# Fitting a nanobody to a phage tail assembly protein

The starting design is a 113-residue nanobody (VHH) with no reliably predicted way of sitting on its target, a phage tail assembly protein from Acetobacter orientalis. All structures and binding changes here come from computation, and none from measurement.

Target sequence: MNSEATVADDLPPTLTIELDPPIEVKGGATYSELNLSEPLSGQVLNAEKHLKGNFGAAELRLYALTLVSQNSGVPMNVLRDYCPIGTLNRAANYLQRFIEAGQGTGAS

Starting nanobody: QVQLQESGGGLVQPGGSLRLSCAASGTGSLSYFLGWYRQAPGKERELVASIIGSGRTNYAESVEGRFTISRDNVKNTLYLQMNSLKPEDTAMYYCRDLRSGSWGQGTQVTVSS

Predicted structure:
């Protein structure tokens, strides 16, 4: 992915997060990185489905998992079972910056 | 961390109305994930209403139909319109940035005849 079109010191259009050690899943699939870019609106809407009711840390984690899974192409169960929480949080925070920068228009 | 400041609390009779405001200071932008909480004496803080940047809202059952959460991104302010107030709504009300976990200072709402 070409990241050189990014405006300096703000929000790069893509981010690659190394998985060290790589995630090795039964059946031979190996994931060595998360490749992230600006989320599609449908990815955001799907993740927001977890934010119903009295939501707290668990629902925000499901939101993060769903958002990162859809954006990176890494299956939900792989992220859930193998991705370190700090790595997941870093990925989710990067994606959230697009959501907040490109939109943030809340209904009144 | 963003500083949050609530206002608009006060003493009101049953059936009355109040509008609470929460202003963000510092970097100036409201979080994508916001909520109003309340804490009555001797009780835990409880969620009253939440709103996210896409406009999705949620309400505690005890306030649904009476309270309305809203946000104004131009004024960088979160609101809670409280109608048909009851004595059991008496509490300290807090706004919260649900992403960072930051709380405001709180504003007292007292509903009594």
């Amino acid at each position: 992915m070409n990241s050189e079109a990014t405006v300096a010191d703000d929000l790069p259009p893509t981010l690659t997060i190394e998985l060290d050690p790589p995630i090795e899943v039964k059946g031979g699939a190996t994931y060595s990185e998360l490749n992230l870019s600006e989320p599609l609106s449908g990815q955001v809407l799907n993740a927001e489905k977890h934010l119903k009711g009295n939501f707290g840390a668990a629902e925000l984690r499901l939101y993060a998992l769903t958002l990162v899974s859809q954006n990176s192409g890494v299956p939900m169960n792989v992220l859930r079972d193998y991705c370190p929480i700090g790595t997941l949080n870093r990925a989710a925070n990067y994606l959230q910056r697009f959501i907040e920068a490109g939109q943030g228009t809340g209904a009144s | 961390q963003v500083q949050l400041q609530e206002s608009g609390g006060g003493l009101v009779q049953p059936g009355g109305s109040l509008r609470l405001s929460c202003a963000a200071s510092g970097t100036g932008s409201l979080s994508y994930f916001l909520g109003w909480y309340r804490q009555a004496p001797g009780k835990e803080r409880e969620l009253v209403a939440s709103i996210i940047g896409s406009g999705r809202t949620n309400y505690a059952e005890s306030v649904e139909g009476r309270f309305t959460i809203s946000r104004d991104n131009v004024k960088n302010t979160l609101y809670l319109q409280m109608n048909s107030l009851k004595p059991e709504d008496t509490a300290m009300y807090y706004c919260r940035d649900l992403r960072s976990g930051s709380w405001g200072q709180g504003t007292q709402v007292t509903v009594s005849s």

Numbering runs sequentially along each chain, without an antibody scheme. Mutations are always in the binder, whose binding loops are CDR1, CDR2 and CDR3. Each variant is made from, and compared with, the best design so far, called the parent.

## 1. Ser54Leu and Gly55Lys

What happens when two small CDR2 residues, with no known target partners, become a hydrophobic leucine and a charged lysine?

Prediction: Computed binding goes down, and the parent stays. The variant also lacks a dependable placement, so contacts cannot explain the loss.

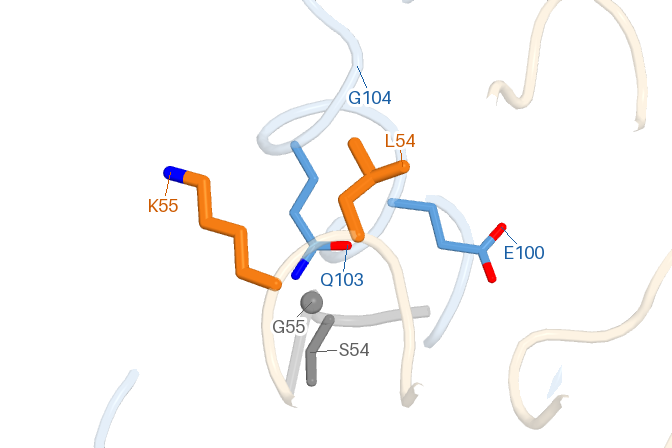
Ser54Leu and Gly55Lys near target Glu100, Gln103 and Gly104, with the parent overlaid on the variant's pose, old side chains gray, new ones orange and target residues blue. Only one of the repeated predictions is pictured each time, with dashes for its possible hydrogen bonds; some don't hold up in repeat predictions, and the text doesn't count them.

## 2. Tyr32Phe and Ile52Thr

With their contacts undefined, what comes of removing the hydroxyl from CDR1's Tyr32 and making CDR2's Ile52 smaller and polar?

Prediction: This variant is a poorer predicted binder. Its position remains uncertain, and neither mutation can be blamed alone.

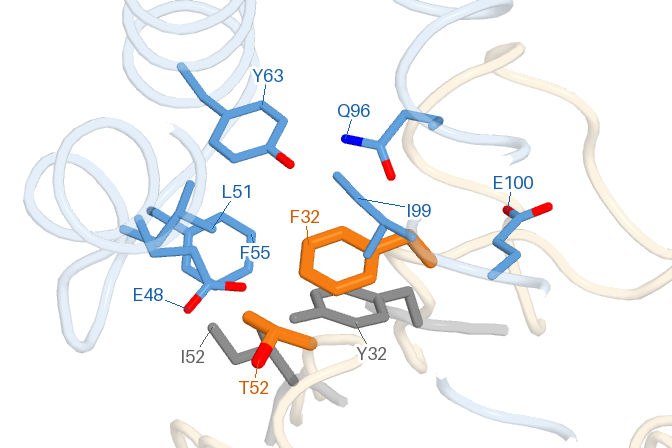
Tyr32Phe and Ile52Thr, with target Glu48, Leu51, Phe55, Tyr63 and Glu100.

## 3. Ser54Leu

How does leucine fare on its own in place of Ser54, which has no established partner?

Prediction: It comes out behind, again without a clear binding mode. Leucine is thus unfavorable even without Gly55Lys, perhaps because this spot prefers something small or polar.

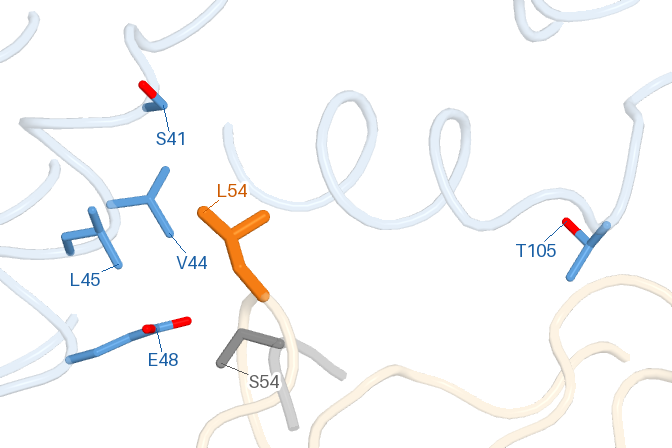
Ser54Leu, with target Val44, Leu45 and Glu48.

## 4. Phe33Trp and Ile52Gln

What if CDR1's Phe33 gets a larger ring and Ile52 a polar amide, when neither has assignable contacts?

Prediction: The pair is computed to be unfavorable, and the starting design remains the parent. No trustworthy complex emerges to show why.

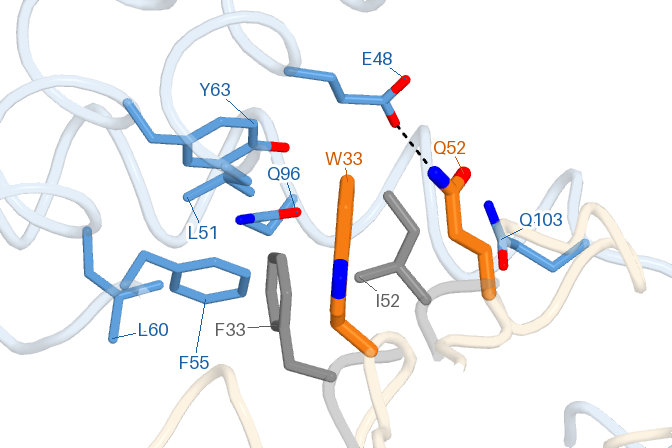
Phe33Trp and Ile52Gln, with target Leu51, Phe55, Leu60 and Tyr63.

## 5. Tyr32Asn and Arg99Trp

In this still unplaced parent, what follows from shrinking Tyr32 to an amide and exchanging CDR3's charged Arg99 for an aromatic?

Prediction: Computed binding goes up, and both mutations are carried forward. The nanobody now has a defined position: Asn32 rests against target Glu100, while Trp99 lies against target Tyr63 and Ala92 and hydrogen-bonds to target Asn93. Tryptophan's broad ring and polar NH plausibly suit this mixed helical surface, though its contribution is not isolated.

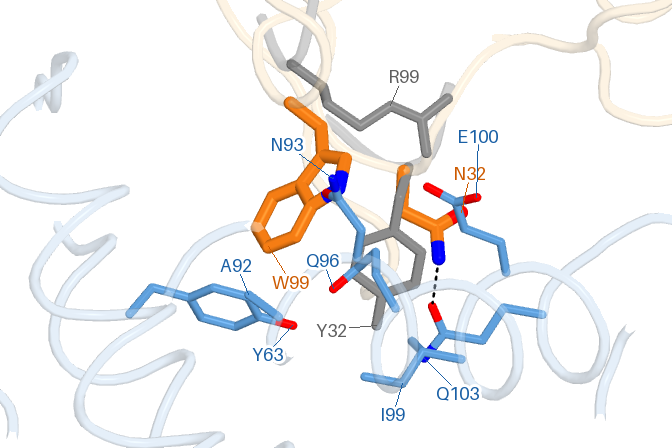
Tyr32Asn and Arg99Trp, with target Tyr63, Ala92, Asn93 and Glu100.

## 6. Phe33Arg and Ser50Thr

Binder Phe33 now nestles among target Leu51, Leu60, Tyr63 and Gln96, and CDR2's Ser50 grazes target Phe55. What do arginine and threonine do there?

Prediction: The variant falls far behind and loses its defined placement. Burying a charge in a largely hydrophobic patch is a likely cause, although Ser50Thr may contribute.

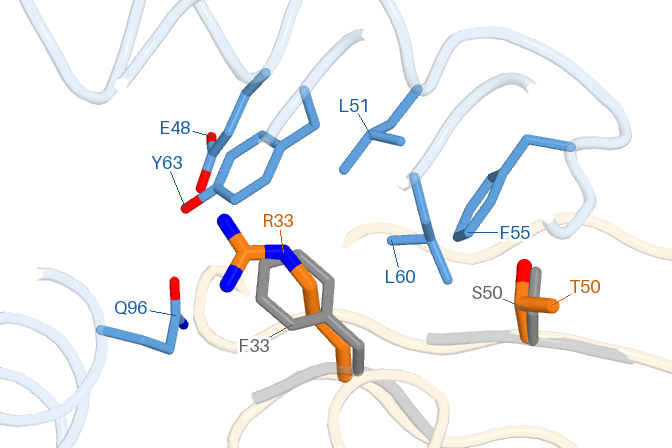
Phe33Arg and Ser50Thr overlaid on the parent's pose, with target Leu51, Phe55, Leu60 and Tyr63.

## 7. Arg56Glu

CDR2's Arg56 hydrogen-bonds to the backbone of target Glu48 and Leu51. Does reversing its charge matter?

Prediction: Computed binding is essentially unchanged, so the parent is kept. Glu56 forms a salt bridge with target Lys52, which may roughly compensate for the lost backbone bonds.

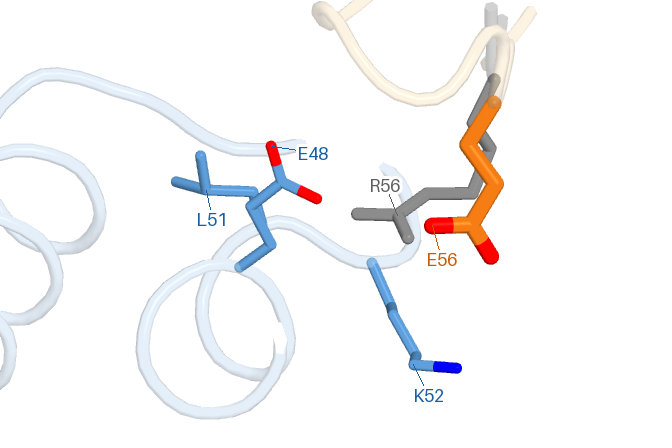
Arg56Glu, with target Glu48, Leu51 and Lys52.

## 8. Leu98Phe and Trp99Asn

In CDR3, Leu98 leans on target Phe55, while Trp99 meets target Tyr63, Ala92 and Asn93. What if the first gains a ring and the second loses its rings?

Prediction: The result is a poorer predicted binder that cannot be placed reliably. Asparagine probably cannot cover the surface that tryptophan does, though the mutations are tested together.

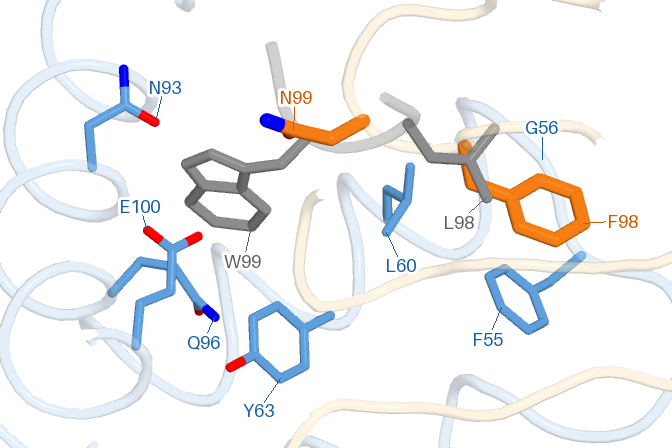
Leu98Phe and Trp99Asn, with target Phe55, Leu60, Tyr63 and Asn93.

## 9. Ile52Asn

Binder Ile52 lies against target Glu48, Leu51 and Phe55. How does a polar residue of similar size compare?

Prediction: Computed binding drops, and the binding mode becomes uncertain. The target's leucine and phenylalanine seem to want a nonpolar partner, consistent with the earlier losses involving threonine and glutamine here.

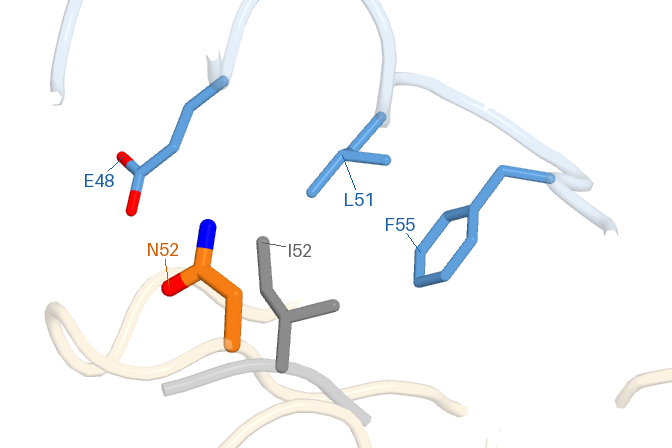
Ile52Asn, with target Glu48, Leu51 and Phe55.

## 10. Asn32Tyr and Leu98Phe

Binder Asn32 touches target Glu100, and binder Leu98 touches target Phe55. What happens when both become aromatic?

Prediction: The variant comes out about level and is not adopted. Tyr32 keeps the contact with target Glu100, and Phe98 reaches target Phe55 and Leu60. The mutations could each be neutral, or they could cancel.

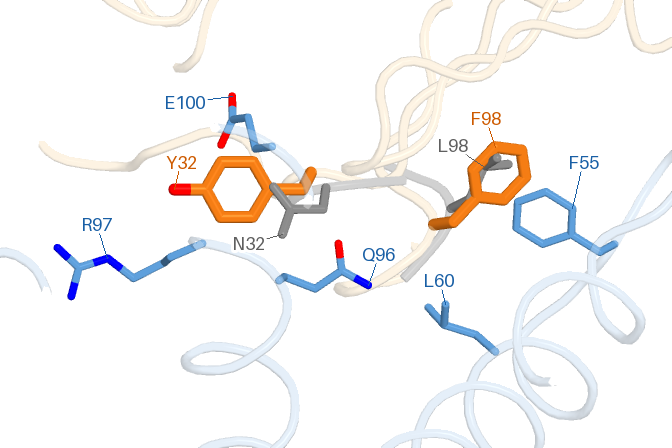
Asn32Tyr and Leu98Phe near target Phe55, Leu60 and Glu100, with the parent overlaid on the variant's pose.

## 11. Leu98Phe

What does phenylalanine alone do where Leu98 meets target Phe55?

Prediction: It gives a better predicted binder, which becomes the parent. Phe98 still contacts target Phe55, so the gain may reflect a closer fit between aromatic rings. Variant 10 now suggests that tyrosine at binder position 32 offsets this benefit.

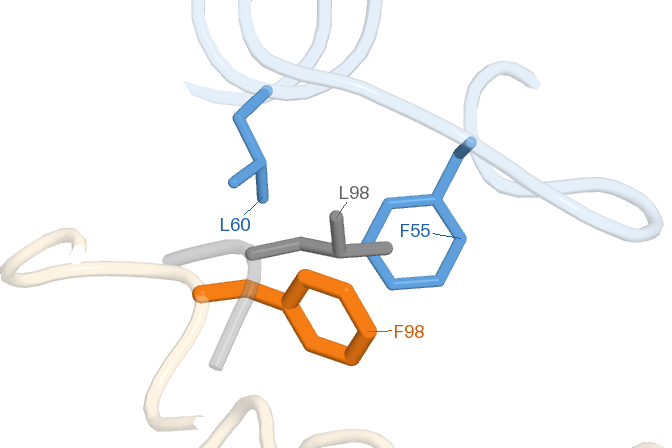
Leu98Phe, with target Phe55 and Leu60.

## 12. Phe33Arg and Ser54Leu

Binder Phe33 sits among target Leu51, Leu60, Tyr63 and Gln96, while binder Ser54 hydrogen-bonds to target Glu48 through both backbone and side chain. How do arginine and leucine fare in this parent?

Prediction: Computed binding goes down sharply, leaving no credible placement. A charge in the hydrophobic patch and the loss of serine's hydroxyl may both hurt, in keeping with variants 6 and 3.

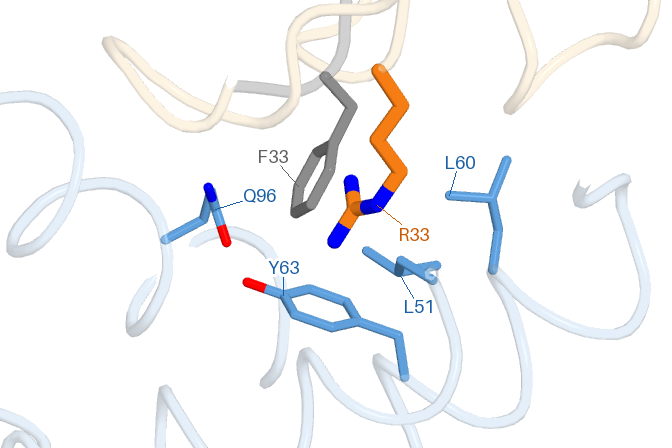
Phe33Arg, with target Leu51, Leu60, Tyr63 and Gln96.

## 13. Gly55Asn

CDR2's Gly55 only brushes target Gln103. What comes of giving it a side chain?

Prediction: The mutation is computed to be unfavorable. Asn55 makes the same faint contact, but the nanobody shifts. Its Arg56 gains a salt bridge to target Glu48, while its Ile52 leaves that glutamate and its Asn32 stops hydrogen-bonding to target Gln96. Glycine may allow a loop shape that larger residues disturb.

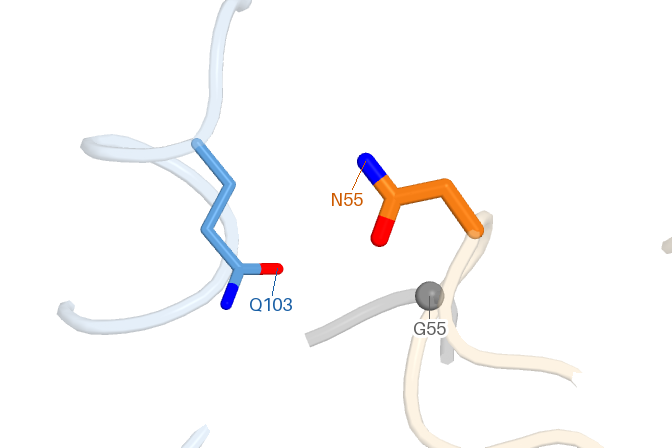
Gly55Asn near target Gln103, with the parent overlaid on the variant's pose.

## 14. Asn32Asp

The parent's Asn32 hydrogen-bonds to the backbone and side chain of target Gln96. How does a similarly shaped acid compare?

Prediction: It comes out far behind, with no dependable binding mode. Aspartate lacks the amide's hydrogen-bond donor and brings negative charge near target Glu100, either of which could explain the loss.

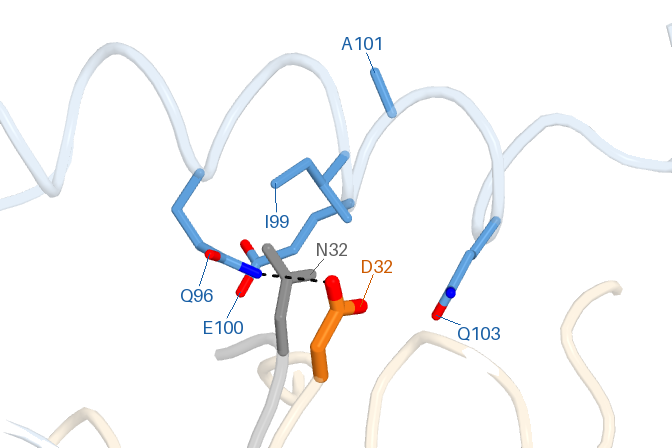
Asn32Asp, with target Gln96, Ile99 and Glu100.

## 15. Phe33Met and Arg56Asn

Binder Phe33 contacts target Leu51, Leu60, Tyr63 and Gln96, and binder Arg56 bonds to the target backbone at Glu48 and Leu51. What if they become a flexible methionine and a short, neutral asparagine?

Prediction: This variant is a far better predicted binder and becomes the parent. Met33 lies against target Leu51 and Tyr63, while Asn56 has no lasting contact.

The nanobody shifts, bringing its Ser31 against target Glu100 and letting its Asn32 hydrogen-bond to target Glu48 and Tyr63. Asn32 releases the backbone of target Gln96, and binder Ser54 loses its bonds to target Glu48. Methionine may permit this rearrangement while staying hydrophobic, but neither mutation can be credited alone.

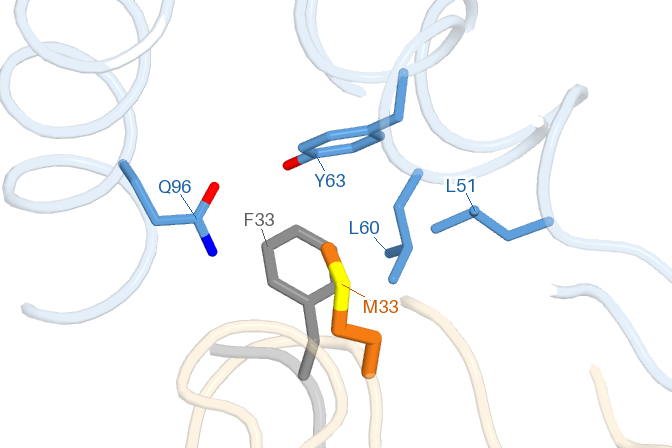
Phe33Met, with target Leu51, Leu60, Tyr63 and Gln96.

## 16. Gly53Tyr

CDR2's Gly53 just reaches target Glu48. What does a large aromatic side chain do here?

Prediction: Computed binding falls steeply, and the parent stays. Yet Tyr53 meets target Gln103, binder Met33 reaches target Leu60, and binder Ser54 regains its bonds to target Glu48. These added contacts do not explain the loss; loop strain is one possibility.

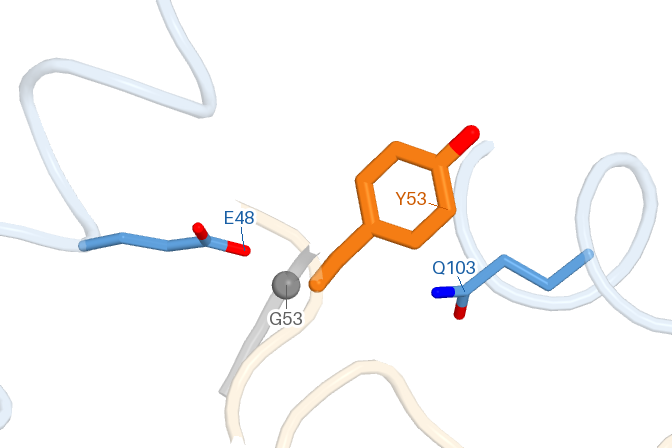
Gly53Tyr, with target Glu48 and Gln103.

## 17. Asn32Phe and Trp99Asn

Binder Asn32 hydrogen-bonds to target Glu48, Tyr63 and Gln96 and touches target Ile99. Binder Trp99 covers target Tyr63, Ala92, Asn93 and Gln96, hydrogen-bonding to that asparagine. What if the amide position turns aromatic, and vice versa?

Prediction: The exchange is computed to be strongly unfavorable, and the placement becomes unclear. It probably sacrifices both a polar network and a broad packing surface.

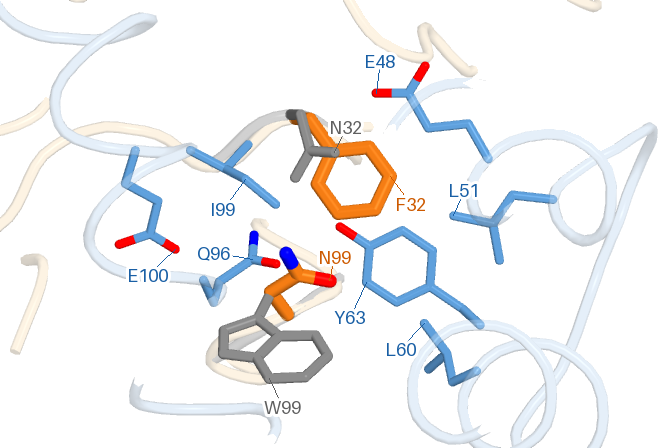
Asn32Phe and Trp99Asn overlaid on the parent's pose, with target Glu48, Tyr63, Gln96 and Ile99.

## Which design is best overall?

Variant 15, carrying Tyr32Asn, Phe33Met, Arg56Asn, Leu98Phe and Arg99Trp, comes out far ahead of the start in the prediction and has a confidently modelled interface.

Final nanobody: QVQLQESGGGLVQPGGSLRLSCAASGTGSLSNMLGWYRQAPGKERELVASIIGSGNTNYAESVEGRFTISRDNVKNTLYLQMNSLKPEDTAMYYCRDFWSGSWGQGTQVTVSS

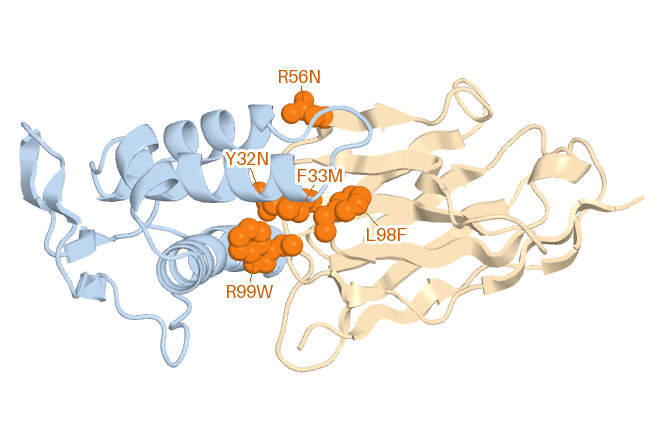
The final complex, with the target pale blue, the binder pale orange and side chains that differ from the start as orange spheres.

## What does this target want from a binder?

The predictions favor a hydrophobic center: the binder's Met33 against target Leu51 and Tyr63, its Ile52 and Phe98 against target Phe55, and its broad Trp99 across target Tyr63, Ala92, Asn93 and Gln96. Beside these, they favor a neutral amide at binder position 32, hydrogen-bonding to target Glu48, Tyr63 and Gln96.

Binder Ser31 adds contact with target Glu100. In the framework, Leu47 meets target Asn54, and Arg71 and Asn73 meet target Gln103, while CDR2's Asn58 touches target Gly53. Alternatives at these positions are untested.

The predictions disfavor aspartate at binder position 32, a polar residue at 52, and the larger side chains tried at 53 to 55. Variants with arginine at 33 or asparagine at 99 also fall behind, though always alongside another mutation. Extra contacts alone do not ensure better computed binding.